Design review of a minibinder against ribosomal protein bS6

Target, small ribosomal subunit protein bS6 from Trichlorobacter lovleyi: MRKYETIFILQPDLAEDDVKSVTDKVQDVVASLKGDFHRLDDWGTRKLAYAIRKFPRGRYYYLRFDGGAQLVAELERRLRLDEKVLRFLSVNITDEPEKKVAERKPVIEAAEAPEAAEAAAE

Starting binder, 66 residues: QDELEEEIEEIIAMIPDLLAVLRQLIGQPGDEEVRERMRIIIRLIRRLMRRLPRVMRRLRRRRRRQ

A model of the two together, with the target as the first chain:
Amino acid sequence: MRKYETIFILQPDLAEDDVKSVTDKVQDVVASLKGDFHRLDDWGTRKLAYAIRKFPRGRYYYLRFDGGAQLVAELERRLRLDEKVLRFLSVNITDEPEKKVAERKPVIEAAEAPEAAEAAAE
Amino acid sequence: QDELEEEIEEIIAMIPDLLAVLRQLIGQPGDEEVRERMRIIIRLIRRLMRRLPRVMRRLRRRRRRQ
């Protein structure tokens, strides 16, 4: 199992049903190919640096999941075919230290500096 | 027009978009969700910046072999 992050950008003015169809699809692909779904965050609609297919804005989603390379390939194949998706990109983060979202100590103080942990990993 | 050129275009387009999101977050009050999102974006940008020259090098090698 490898760790992945995928950013995908949707058309800005989609109906809720259309947004849900895409977000359901990505979760279904992860589940059907035996991946581990971690989170899917709506980062909101934002201006694009370049208009894509005459859309000057896009709705950003962040997907964090674990899976094999075939899962990522199928996920990207599905996103590429979906007209509601303007752009997507996946990054393998298996070799990066990542704060475990579900299992971490709940009281990581605001004073705790992530750079100390990053420097130690250097 | 092959997969290497398309990958380069996708990376080049995504970096400015991620930078624009980061810029907006820097202007917001820093709660933990905003800071986590910033860290994720910075990591993504760094990995794309590393990937871009690798893909460009592969494209240049293929062009020399044609």

The site lay mainly across the target's strands, where I7, I9, W43, Y60, Y62, L89 and V91 offered a nonpolar surface bordered by charged residues, including E5, R39, R46, R87 and D95. The binder covered it with two helices. All structures here are predictions, and the outcomes were computed from them rather than measured.

The first design combined P16R, E32P and E33R. Binder P16, in the first helix, grazed target A49 and Y50, while the two glutamates in the second helix had no stable partner. It performed on a par with the start, which remained the running best. R16 hydrogen-bonded to target Y50, but the binder shifted and its M14 left target I7 and I9, perhaps cancelling any gain.

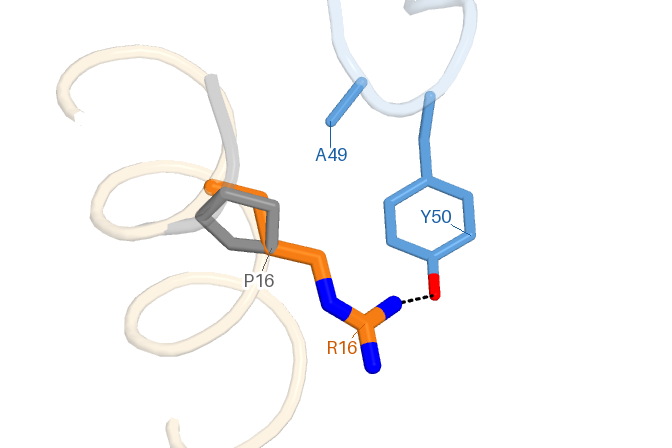
P16R near target A49 and Y50, with the old binder overlaid on the new pose (old side chain gray, new orange, target residues blue). These views use one predicted model apiece and draw its polar contacts as dashes; the text goes by what most predictions agree on, which may be fewer bonds.

M14E and Q24H changed the first helix, where M14 nestled among target I7, I9, R87, F88 and L89, and Q24 hydrogen-bonded to target R46. The pair underperformed in silico and was dropped. No reliable binding pose emerged. Burying a carboxylate in a largely nonpolar patch is a plausible cause, though Q24H may have contributed.

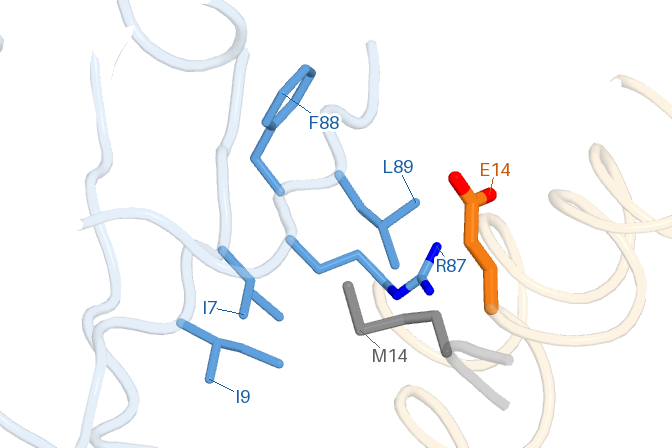
M14E with target I7, I9, R87, F88 and L89.

R39Y replaced a second-helix arginine that sat near the like-charged target K99. This design outperformed the start and became the running best. The tyrosine rested against target K100, and binder R47 gained contact with target I93. Relief of charge repulsion may have helped.

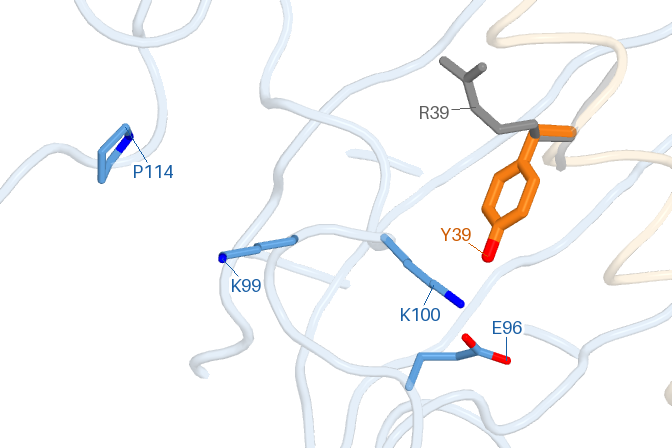
R39Y with target E96, K99, K100 and P114.

Farther along that helix, R51H altered an arginine that hydrogen-bonded to the backbone of target S90. The design underperformed by a wide margin and was discarded. Histidine made no lasting contact, probably because it lacks arginine's reach, and binder M14 also lost target F88.

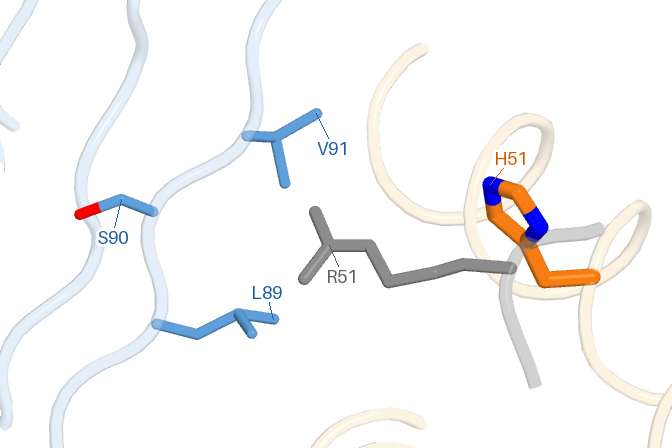
R51H with target L89, S90 and V91.

E6Q, Q24E and Q28E came together. Binder E6 brushed target R80, Q24 hydrogen-bonded to target R46, and Q28, in the connecting loop, had no regular partner. The trio outperformed the running best, and all three were kept. E24 formed a salt bridge with target R46, while contacts at the other two positions were unchanged. That charge pairing is the likeliest explanation, although it was not tested alone.

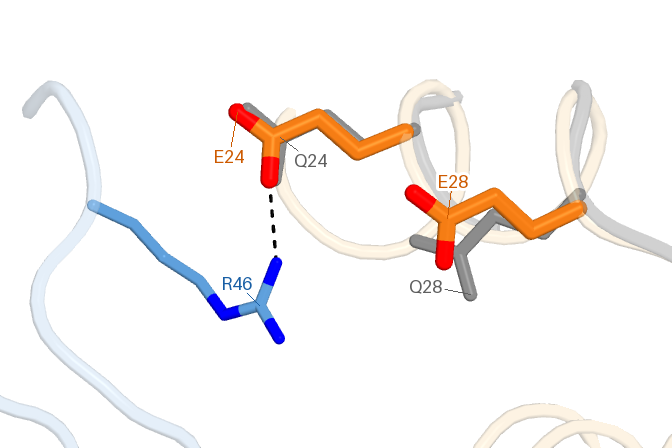
Q24E and Q28E with target R46.

Y39P revisited the binder's tyrosine, which by now had no persistent target contact. The result fell far below the running best in silico, so tyrosine stayed. Proline made no contact either, and binder R50 gained a salt bridge to target D95. The contacts do not explain the loss, but proline may have disrupted the second helix.

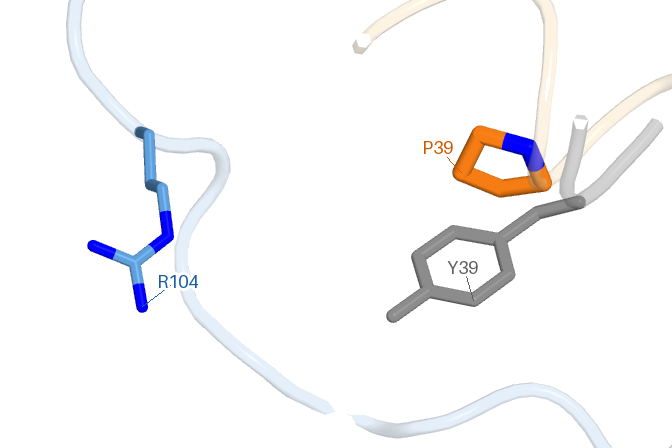
Y39P with target R104.

E32A removed a glutamate that lay clear of the target, early in the second helix. Computed performance was essentially unchanged, and the substitution was not adopted. Alanine only skimmed target K105, suggesting that this position contributed little.

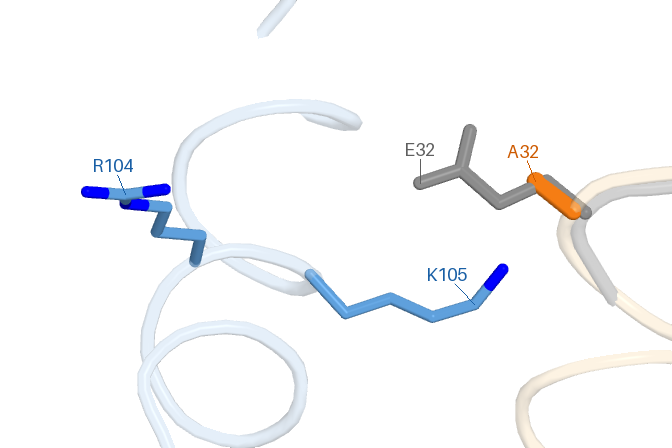
E32A with target R104 and K105.

A20V and R43D altered one residue on each helix. Binder A20 had no stable contact, whereas R43 formed a salt bridge with target E5 and lay against target E96. Together they outperformed the running best and were carried forward. V20 packed against target K47 and A49, while D43 put a negative charge near target E5. The added packing may have outweighed that repulsion, but the two effects were not separated.

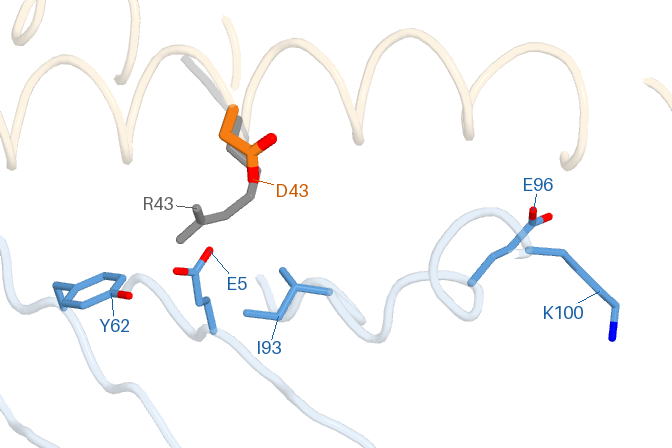
R43D with target E5, Y62, I93, E96 and K100.

P16Q replaced the first-helix proline, then in light contact with target A49. It outperformed in silico, giving a new running best. Glutamine merely brushed target A49 and Y50, and binder M14 lost target I9, so the contacts offer no clear reason. Removing proline may have steadied the helix; if so, arginine or its companion substitutions masked that benefit in the first design.

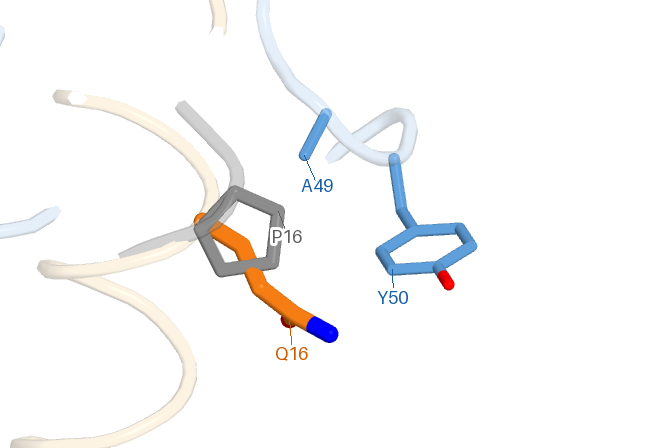
P16Q near target A49 and Y50, with the old binder overlaid on the new pose.

I41T and R62A both fell in the second helix, where I41 leaned on target W43 and R62 had no consistent partner. The design matched the running best without replacing it. The smaller, more polar threonine hardly reached target W43, but binder V21 now packed there, possibly compensating.

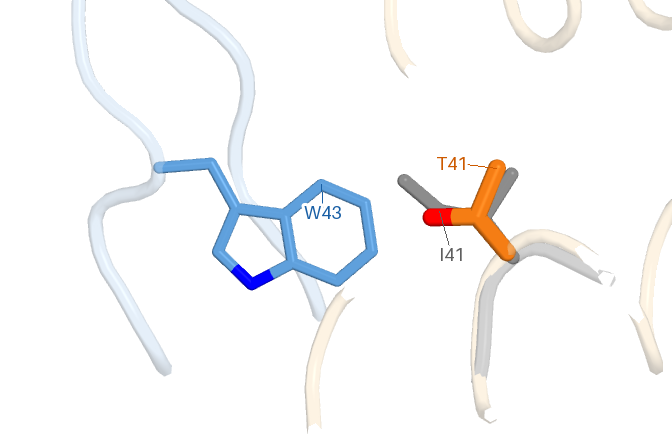
I41T near target W43, with the old binder overlaid on the new pose.

I40Y enlarged a second-helix residue seated against target W43 and Y62. This design underperformed heavily and was set aside. Tyrosine kept both contacts, reached target V101 and hydrogen-bonded to target R39, yet binder A13 lost target R87 and binder D17 lost target L48. The larger ring may have been accommodated at the first helix's expense.

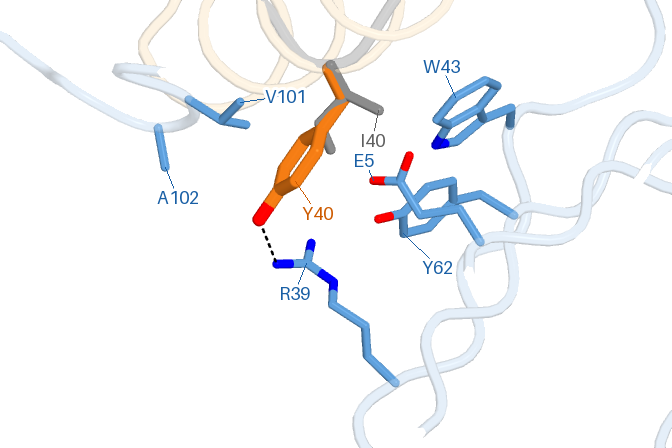
I40Y near target R39, W43, Y62 and V101, with the old binder overlaid on the new pose.

E10D shortened a first-helix glutamate that grazed target R80 and L89. The computed outcome was level, and E10 stayed. Aspartate retained only a faint contact with target L89, as might be expected of a peripheral position.

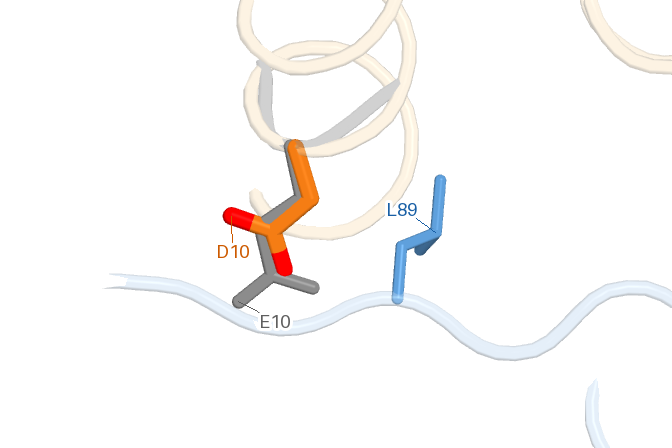
E10D near target L89, with the old binder overlaid on the new pose.

V21Y put an aromatic ring where a first-helix valine met target R46 and Y60. It neither outperformed nor underperformed, so valine was retained. Tyrosine kept those partners and added packing and a backbone hydrogen bond with target W43. Binder D17 lost target Y60, which may have offset the additions.

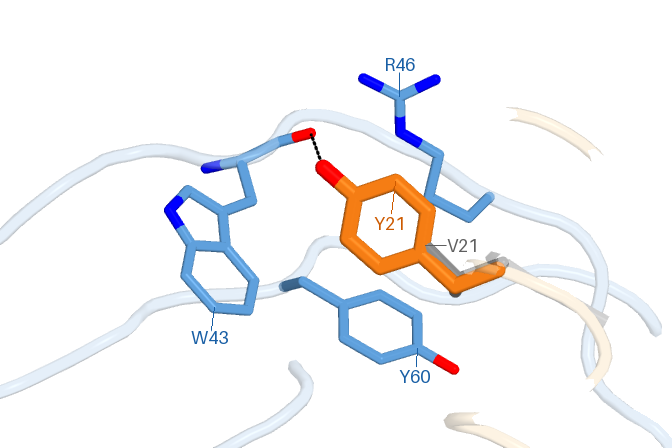
V21Y with target W43, R46 and Y60.

L25F, E36D and L48F spanned both helices. Binder L25 lightly touched target R46, E36 formed a salt bridge with target R39, and L48 sat against target L89 and V91. The combination underperformed and was not kept. F25 packed against target R46 and F48 kept leucine's partners. D36 held the salt bridge but lay near target D41 and E122, and binder L44 lost target V91. Either repulsion or added bulk could have been responsible.

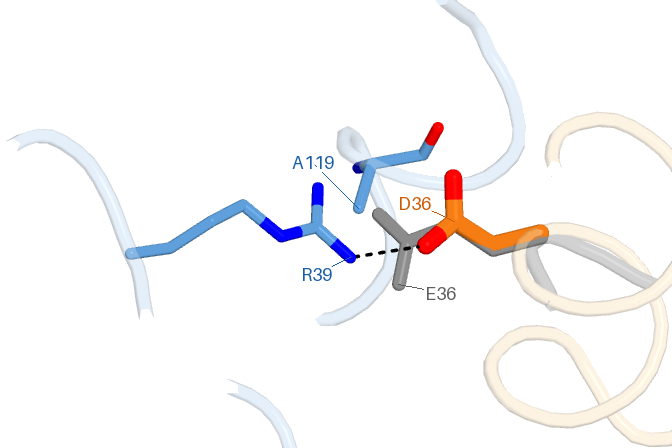
E36D near target R39 and A119, with the old binder overlaid on the new pose.

E24S and R47Y changed two charged residues: E24 paired with target R46, and R47 paired with target D95 while lying across target V91 and I93. In silico the design underperformed severely, leaving the running best in place. S24 hydrogen-bonded to target R46, Y47 kept only target V91, and binder M14 lost target I7 and F88. Giving up both salt bridges may explain the drop.

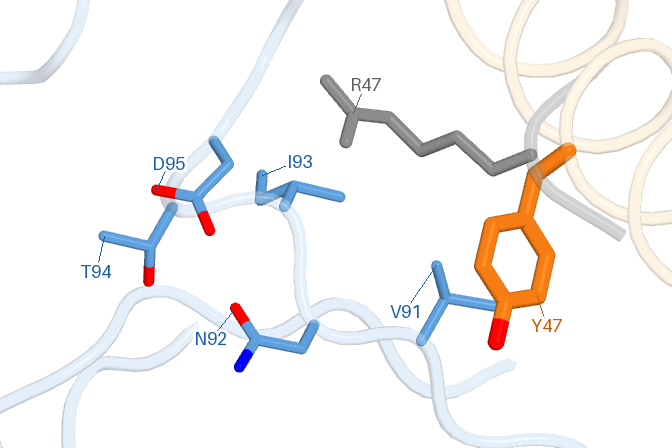
R47Y with target V91, N92, I93, T94 and D95.

D43M and R47W replaced the binder aspartate near target E5 and the same arginine beside target V91, I93 and D95. The pair ran about even with the running best and was not adopted. M43 brushed target E96 and A116, while W47 packed against target V91 and hydrogen-bonded to the backbone of target N92. That bond, or relief of the repulsion, may have made up for the lost salt bridge.

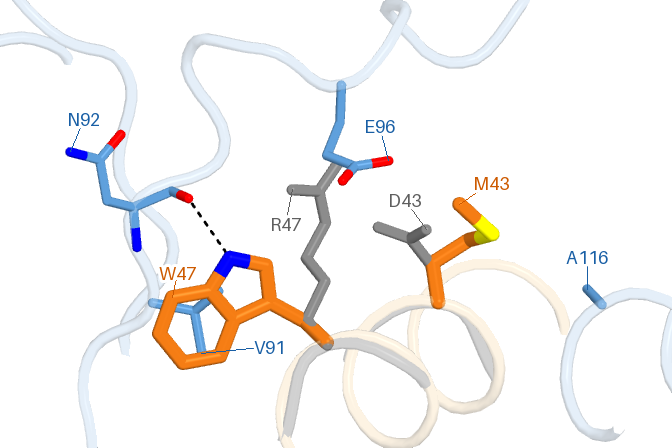
R47W and D43M near target V91, N92, E96 and A116, with the old binder overlaid on the new pose.

The best design overall carried E6Q, P16Q, A20V, Q24E, Q28E, R39Y and R43D. It far outperformed the start in silico, and its interface was predicted with confidence.

Final binder: QDELEQEIEEIIAMIQDLLVVLRELIGEPGDEEVRERMYIIIDLIRRLMRRLPRVMRRLRRRRRRQ

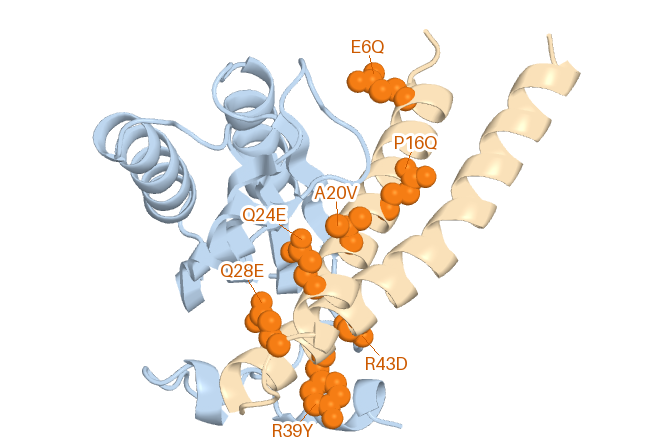
The final complex, with the target pale blue, the binder pale orange and side chains that differ from the start as orange spheres.

The predictions favor a nonpolar core, with binder M14 against target I7, F88 and L89, binder I40 against target W43 and Y62, and binder L44 and L48 around target V91. Valine at binder position 20, part of an improved pair, extended this packing to target K47 and A49. Around the core they favor acidic side chains facing the target's arginines: in the final model, binder D17 paired with target R87, binder E24 and E28 with target R46, and binder E36 with target R39. They also favor a long hydrogen-bond donor at binder position 51 for the target S90 backbone, and arginine at 47 beside target V91 and D95, although tryptophan was tolerated there alongside D43M. Glutamine at binder position 16 and tyrosine at 39 each helped despite little lasting contact.

The models argue against proline at binder position 39, tyrosine at 40 and histidine at 51. Less certainly, because the substitutions came in pairs, they disfavor an acidic residue at 14 and losing the salt bridges at 24 and 47 together. Extra contacts at one position often brought no predicted gain when packing elsewhere gave way.